# Substitutions in a minibinder against NsrR

The target is the HTH-type transcriptional repressor NsrR from Bacteroidota.

Target sequence: MFSKTCEYAIRALIFIAQKSKDGSRIGIKDISSGIDSPEYFIAKILQDLSRKGFVQSAKGPNGGFYMDDANLEQSVADIVREIDGDKLFSGCGLGLKECSEDHPCPIHNDFKHIRQEIKTMLEESRIQLFVENLDLKLTFLKQ

Starting binder sequence: HNPSGMTERQRRRKARRAKRMSMVLIEAKKNLRRLLRKHGGDPNHPEVRQYRKMVEEAEQRLYAYMKEELPPEDYERHLRIYAEMQRANQ

This is the structural model for those sequences.
């Protein structure tokens, strides 16, 4: 469903949101450990996301990543569109570039209904709500 | 603690968090009902018992937050809100 990059990006952003609530800045090593991601991989992802405004970073010895209020209001859909594009939300279930209402693939009509439900769920999935799940110990970012 | 010197911005922020935690608890209780149905309504199934314990502990965290962090008026109001949310999702 999501690319590997997108999977780690979502988990990293939620982890940073949780751990930076008290004003802490979160370093790559702690993020890598917190979501069981290779450091080199998550570092590349977070550099790109920071450049695009999805997460904040501070330089210096007390530096690291954090989330501001606007970042906390981001949806998972915003993140997915940035990393994986629009394929999950409007793409063909069989990968046909010309798949449309006027030129449907064999599963188009059945699949578009499910895709709309996924889109709605992702748009309603705010970063801050997932932080509450983690703080309540109802969900987890690693095994 | 709920200090009387809390700013209005701080007060609203804490109230919004209590609402988010309540919403999370309501969804968790829905998930518990689904898990119970998955296991034939058996409340003693290990997965059901484990998740029920997690939900109960999460609910105690919500009540503790409301009591410790909200001003007394907001605490009483949010207890009523959460009770209504629970009833609406029965």
């Amino acid at each position: 469903m999501f690319s590997k990059t997108c999977e780690y990006a979502i988990r990293a952003l939620i982890f940073i949101a949780q751990k930076s609530k008290d004003g802490s800045r979160i370093g790559i090593k702690d993020i890598s450990s917190g979501i069981d991601s290779p450091e080199y991989f998550i570092a590349k992802i977070l550099q790109d996301l920071s450049r695009k405004g999805f997460v904040q970073s501070a330089k210096g010895p007390n530096g690291g990543f954090y989330m501001d209020d606007a970042n906390l209001e981001q949806s998972v859909a915003d993140i997915v569109r940035e990393i994986d594009g629009d394929k999950l939300f409007s793409g063909c279930g069989l990968g046909l570039k010309e798949c449309s209402e006027d030129h449907p693939c064999p599963i188009h009509n059945d699949f578009k209904h499910i895709r709309q439900e996924i889109k709605t769920m992702l748009e309603e999935s705010r970063i801050q709500l997932f932080v509450e799940n983690l703080d309540l110990k109802l969900t987890f970012l690693k095994q | 603690h709920n200090p009387s010197g809390m700013t209005e911005r701080q007060r609203r922020r804490k109230a919004r968090r209590a609402k988010r935690m309540s919403m999370v608890l309501i969804e968790a209780k829905k998930n518990l009902r689904r898990l119970l149905r998955k296991h034939g309504g058996d409340p003693n199934h290990p997965e059901v018992r484990q998740y029920r314990k997690m939900v109960e502990e999460a609910e105690q965290r919500l009540y503790a937050y409301m009591k410790e962090e909200l001003p007394p008026e907001d605490y009483e109001r949010h207890l009523r809100i959460y009770a209504e949310m629970q009833r609406a999702n029965q």

Every structure here, like every gain, loss or tie in binding, is computed rather than measured.

## R20M and R61M

Is the variant with R20M and R61M predicted to be better, worse or tied?

Tied, so the parent sequence stays. In the binder's first helix, Arg20 forms a salt bridge with target Glu132, while methionine keeps only the packing against target Gln128 and Leu129. In the second helix, Met61 still rests on target Leu136 but loses arginine's hydrogen bond to that residue's backbone and its contact with the like-charged target Lys137. Binder Met21 also gains contact with Glu132, so losses and gains may cancel.

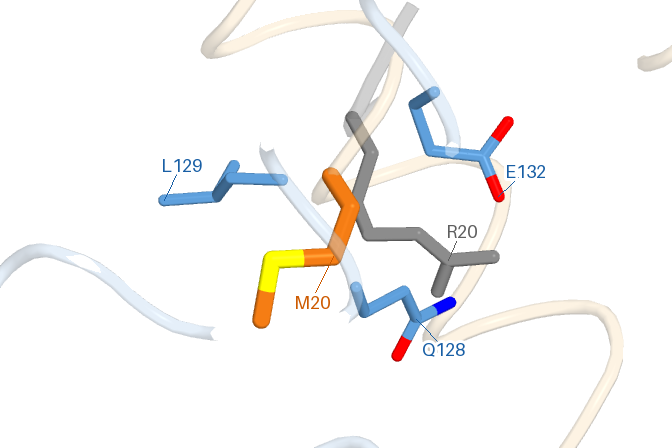
R20M beside target Gln128, Leu129 and Glu132, with the old side chain in gray, the new one in orange and target residues in blue. These views use one predicted model apiece and draw its polar contacts as dashes; only those that persist from model to model count as bonds in the text.

## R20G

After R20G, how well is the binder expected to bind?

Far less well, and it has no reliable modelled pose. Glycine offers neither the salt bridge to target Glu132 nor the packing against Gln128 and Leu129. Since methionine is tolerated here alongside R61M, the likelier cause is lost packing or glycine's tendency to loosen a helix, rather than charge alone.

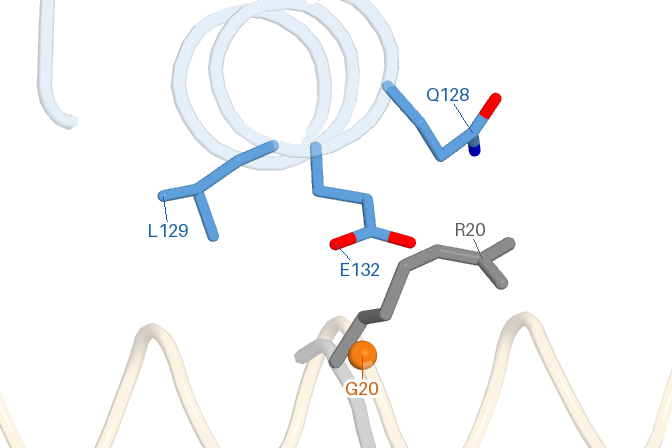
R20G with target Gln128, Leu129 and Glu132.

## R61K

Does the R61K variant hold onto the target as well as the parent sequence?

Yes, about as well by prediction, and the parent sequence is kept. Lysine packs against target Leu136 without arginine's backbone hydrogen bond or its close approach to Lys137, and binder Met21 again reaches target Glu132. The hydrogen bond appears dispensable, perhaps because it comes with repulsion between neighboring positive charges.

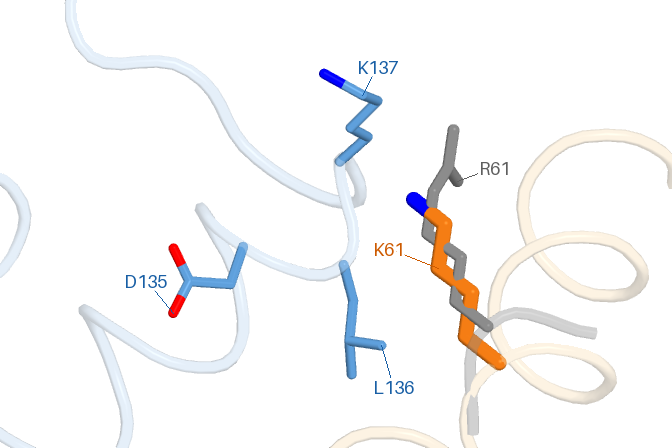
R61K with target Asp135, Leu136 and Lys137.

## M21R and R61H

Is predicted binding lower or higher after M21R and R61H?

Much lower, with no dependable placement on the target. Met21, in the binder's first helix, and Arg61 both lie against target Leu136 in the parent sequence. A charged group at 21 and a shorter, polar ring at 61 may cover that leucine poorly, but the effect of each cannot be separated.

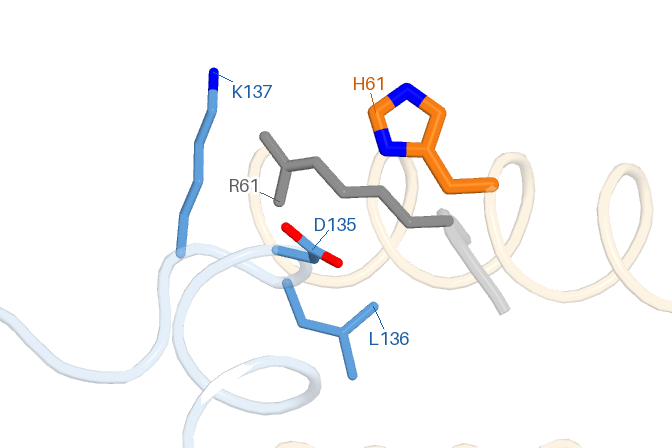
R61H with target Asp135, Leu136 and Lys137.

## L25K

Would you expect L25K to push affinity up or down?

Sharply down, according to the prediction, and the binder's position becomes uncertain. Leu25, in the binder's first helix, makes a hydrophobic contact with target Leu136. Lysine probably fails because its charge would have to shed water to sit against a nonpolar partner.

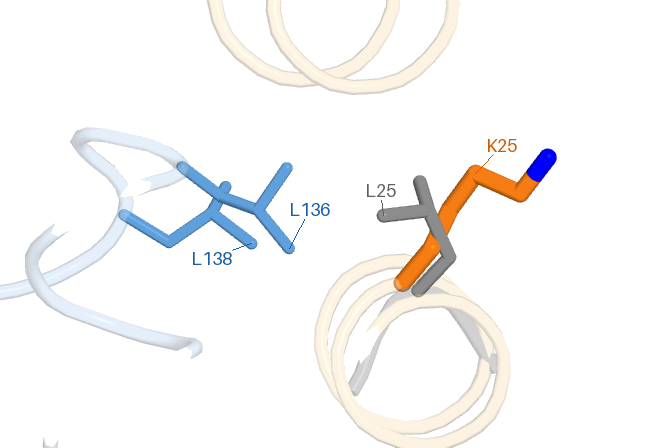
L25K overlaid on the pose of the parent sequence, with target Leu136 and Leu138.

## L25M

Does L25M count as better, worse or a tie?

A predicted tie, leaving Leu25 in place. Methionine takes over the contact with target Leu136, and binder Met21 picks up one with target Glu132. Methionine and lysine are both long and flexible, so their different outcomes suggest that nonpolar character matters more here than leucine's exact shape.

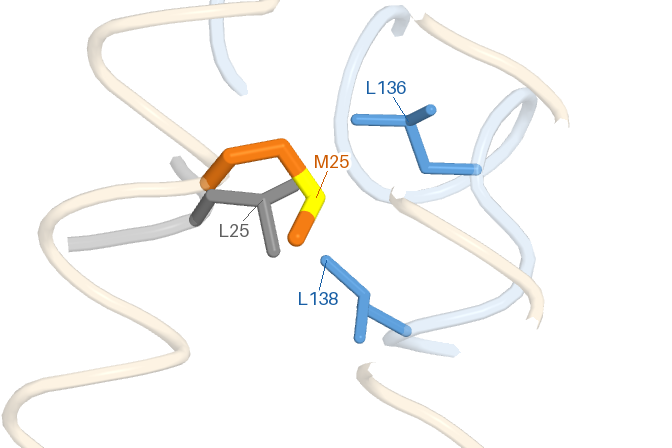
L25M with target Leu136 and Leu138.

## G5N and R61L

How well does the binder bind once it carries G5N and R61L?

Probably better than before, and this variant becomes the parent sequence. Binder position 5 is in a loop and has no lasting target contact as glycine or asparagine. Leu61 gives up the backbone hydrogen bond but keeps the packing on target Leu136, and it brings no positive charge near Lys137. A compact hydrophobic side chain plausibly suits that spot, though neither substitution is tested alone and the gain belongs to the pair.

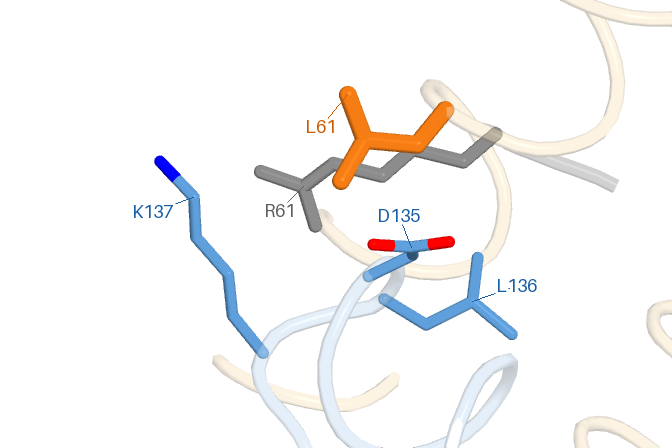
R61L with target Asp135, Leu136 and Lys137.

## A58Y

With A58Y, is the binder's hold on the target as good as before?

No, it is predicted to be far weaker, and no trustworthy pose emerges. Ala58, in the binder's second helix, fits against target Leu136 and Leu138. Where a methyl group already reaches both leucines, a tyrosine ring probably has no room and forces the surfaces apart.

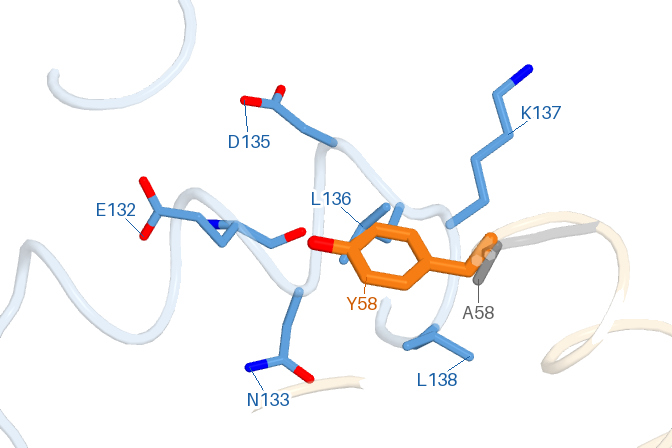
A58Y overlaid on the pose of the parent sequence, with target Glu132, Asn133, Asp135, Leu136, Lys137 and Leu138.

## R17N

Is binding lower or higher after R17N?

Far lower in the computation, which cannot place this variant with confidence. Arg17, in the binder's first helix, forms a salt bridge with target Asp135 and lies against target Lys21 despite their like charges. Asparagine removes that repulsion but is neutral and much shorter, which suggests that arginine's reach and salt bridge outweigh the cost.

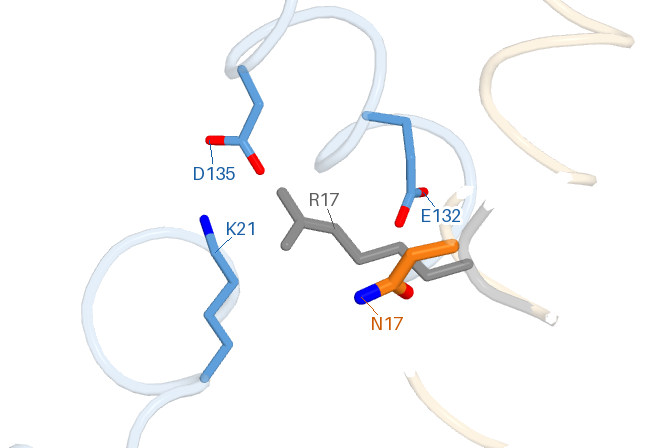
R17N overlaid on the pose of the parent sequence, with target Lys21, Glu132 and Asp135.

## L62K

Which way do you think L62K moves affinity, up or down?

Steeply down, by prediction, leaving the binding pose unresolved. Leu62, in the binder's second helix, only grazes target Leu136, so lost contact hardly explains the drop. The leucine may support the binder's own fold, or a charge may be unwelcome so near the hydrophobic patch.

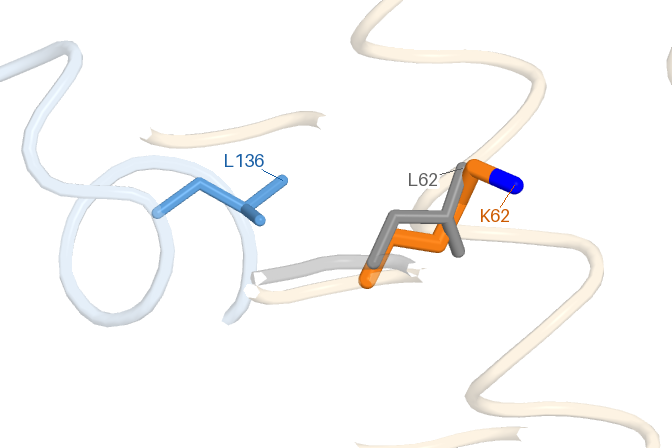
L62K overlaid on the pose of the parent sequence, with target Leu136.

## Q50N

Is Q50N best described as better, worse or a tie?

Better, as predicted, and it is carried into the parent sequence. The substitution shortens an amide side chain in the binder's second helix by one carbon. Neither glutamine nor asparagine touches the target consistently, so the contacts do not explain the gain.

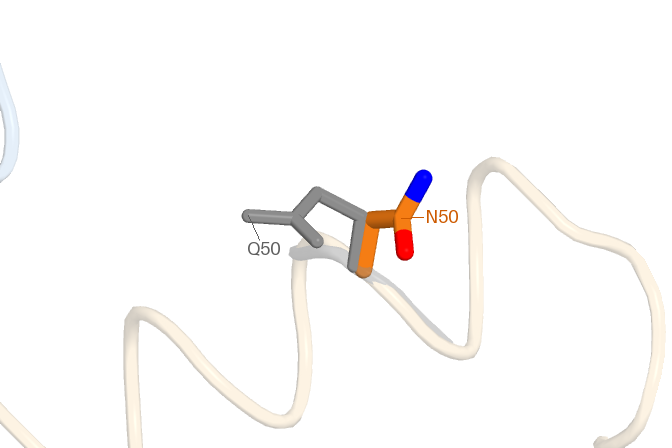
Q50N, with no target residue near enough to be drawn.

## R17W and L25W

After R17W and L25W together, how well does the binder bind?

Probably far less well, and the modelled arrangement is unreliable. Tryptophan at binder position 17 cannot form the salt bridge to target Asp135. At 25 it is hydrophobic but may be too bulky for the space beside target Leu136 that leucine and methionine both fit. Either substitution, or both, could be responsible.

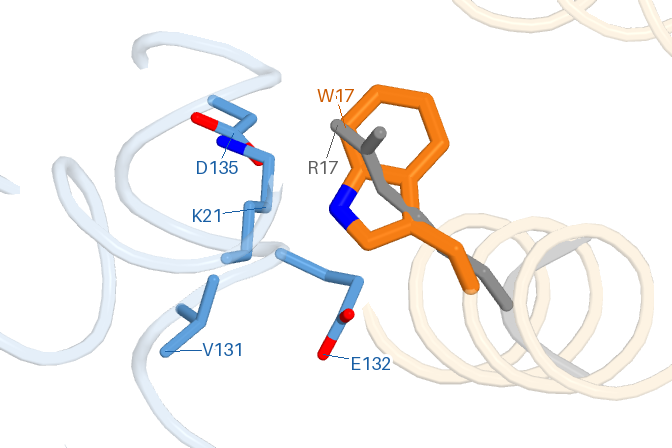
R17W overlaid on the pose of the parent sequence, with target Lys21, Val131, Glu132 and Asp135.

## M21Y

Does the M21Y variant hold onto the target as well as before?

Yes, and it is predicted to hold even better, making it the new parent sequence. Binder Met21 packs against target Glu132 and Leu136. Tyrosine keeps both contacts and adds packing and a hydrogen bond with Asp135, while binder Arg20 loses touch with target Gln128. Tyrosine seems to suit this mixed face of a target helix, with a ring to cover the leucine and a hydroxyl for the aspartate.

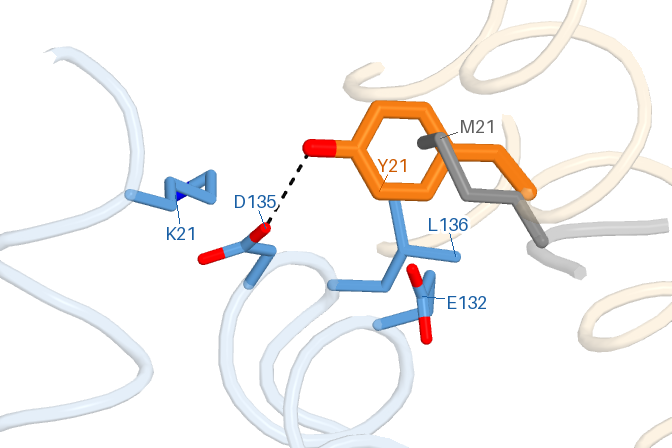
M21Y with target Lys21, Glu132, Asp135 and Leu136.

## L61F

Does L61F leave binding lower or higher?

Neither; the prediction is essentially the same, and Leu61 stays. In this parent sequence, binder Leu61 touches target Leu136 and Lys137, whereas phenylalanine touches only Leu136. The position apparently has room for a ring but gains nothing from the extra bulk.

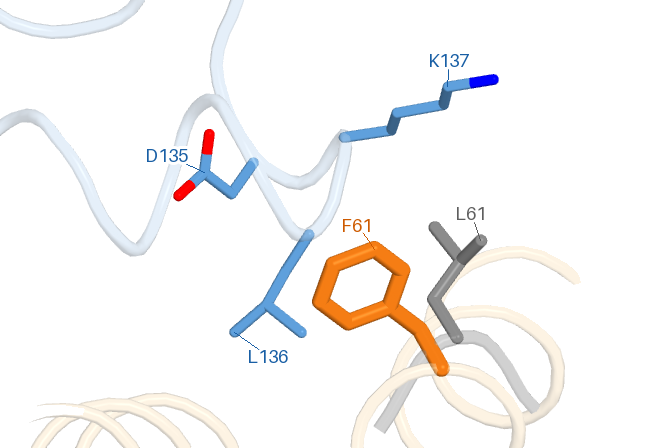
L61F with target Asp135, Leu136 and Lys137.

## R17E

Should R17E send affinity up or down?

Down, by a large predicted margin. Binder Arg17 now packs against target Lys21 and forms its salt bridge with Asp22, in the adjoining target loop. Glutamate could in principle pair with the lysine, but it only brushes it, the salt bridge is gone and the binder shifts on the target. As with asparagine, the loss suggests that the nearby acidic residues call for a long, positive side chain.

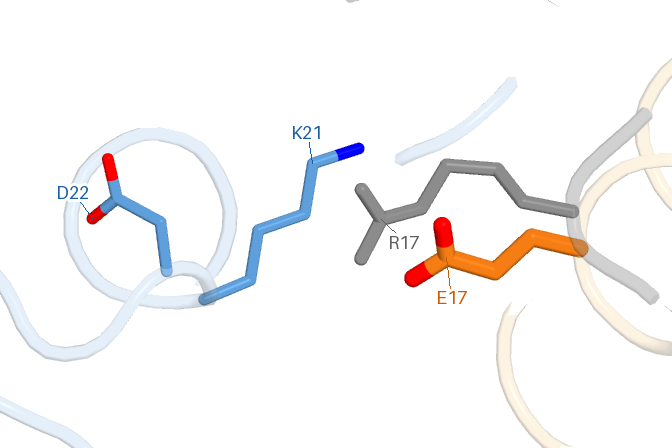
R17E with target Lys21 and Asp22.

## Y21L

Is the Y21L variant better, worse or tied?

Far worse in predicted binding. Leucine at binder position 21 still packs against target Glu132 and Leu136 but loses both the packing and the hydrogen bond with Asp135. Binder Arg17 gains a salt bridge to that aspartate, close to the like-charged target Lys21, yet this does not make up the loss. Hydrophobic contact alone seems to fall short of what tyrosine offers.

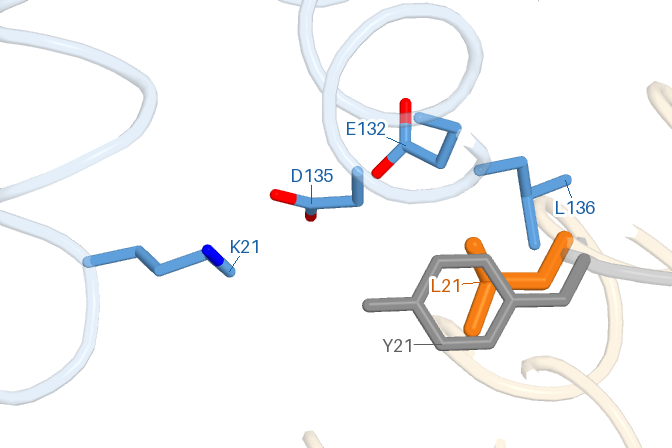
Y21L with target Lys21, Glu132, Asp135 and Leu136.

## R17Q and R20A

How well should the binder bind after R17Q and R20A?

Probably much less well, with no convincing pose on the target. Glutamine cannot replace binder Arg17's salt bridge to target Asp22, and alanine lacks the charge and length with which Arg20 engages target Glu132. Removing both ion pairs plausibly unmoors this end of the helix, though the share of each is unknown.

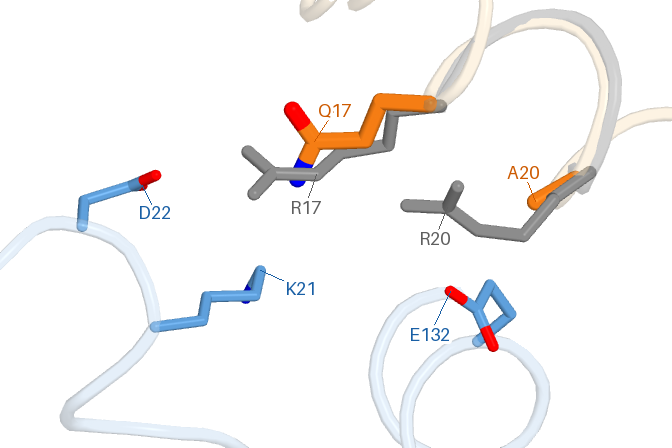
R17Q and R20A overlaid on the pose of the parent sequence, with target Lys21, Asp22 and Glu132.

## The resulting design

The best design overall carries G5N, M21Y, Q50N and R61L. It is predicted to bind far better than the starting binder, and its interface is modelled with confidence.

Final binder sequence: HNPSNMTERQRRRKARRAKRYSMVLIEAKKNLRRLLRKHGGDPNHPEVRNYRKMVEEAEQLLYAYMKEELPPEDYERHLRIYAEMQRANQ

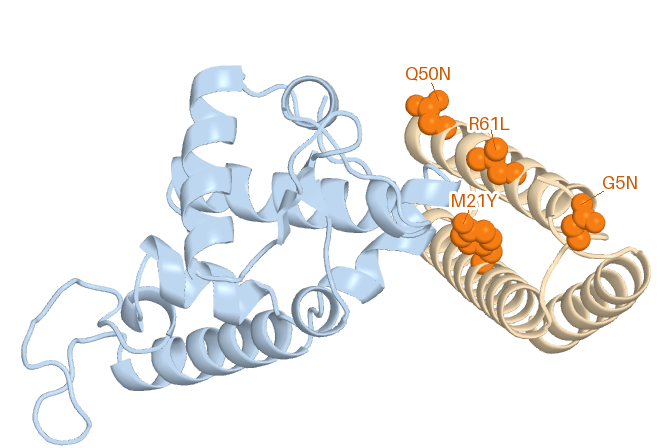
The whole final complex, with the target in pale blue, the binder in pale orange and the side chains that differ from the start as orange spheres.

## What does this target want from a binder?

The predictions favor close, nonpolar packing around target Leu136, which binder positions 21, 24, 25, 58 and 61 all touch. Position 25 does equally well with leucine or methionine, and 58 does far better with alanine than with tyrosine. Position 61 is more forgiving: leucine is part of an improving pair, and phenylalanine matches it. Binder Val24 also meets target Asn133, Ala28 meets Leu138, and Met54 meets Leu138 and Phe140, but no variant tests these three.

At the acidic edge of that patch, the predictions favor tyrosine at binder position 21, which both covers target Leu136 and hydrogen bonds to Asp135. They favor arginine at 17, within reach of target Asp22 or Asp135, and a long side chain at 20, where arginine pairs with target Glu132 and methionine is tolerated alongside R61M. The asparagines at binder positions 5 and 50 come with predicted gains but make no steady contact, so they offer no rule about the target's surface.

The substitutions to avoid, on these predictions, are lysine at 25 or 62, a bulky ring at 58, glycine at 20, leucine in place of Tyr21, and a shorter neutral or acidic side chain at 17.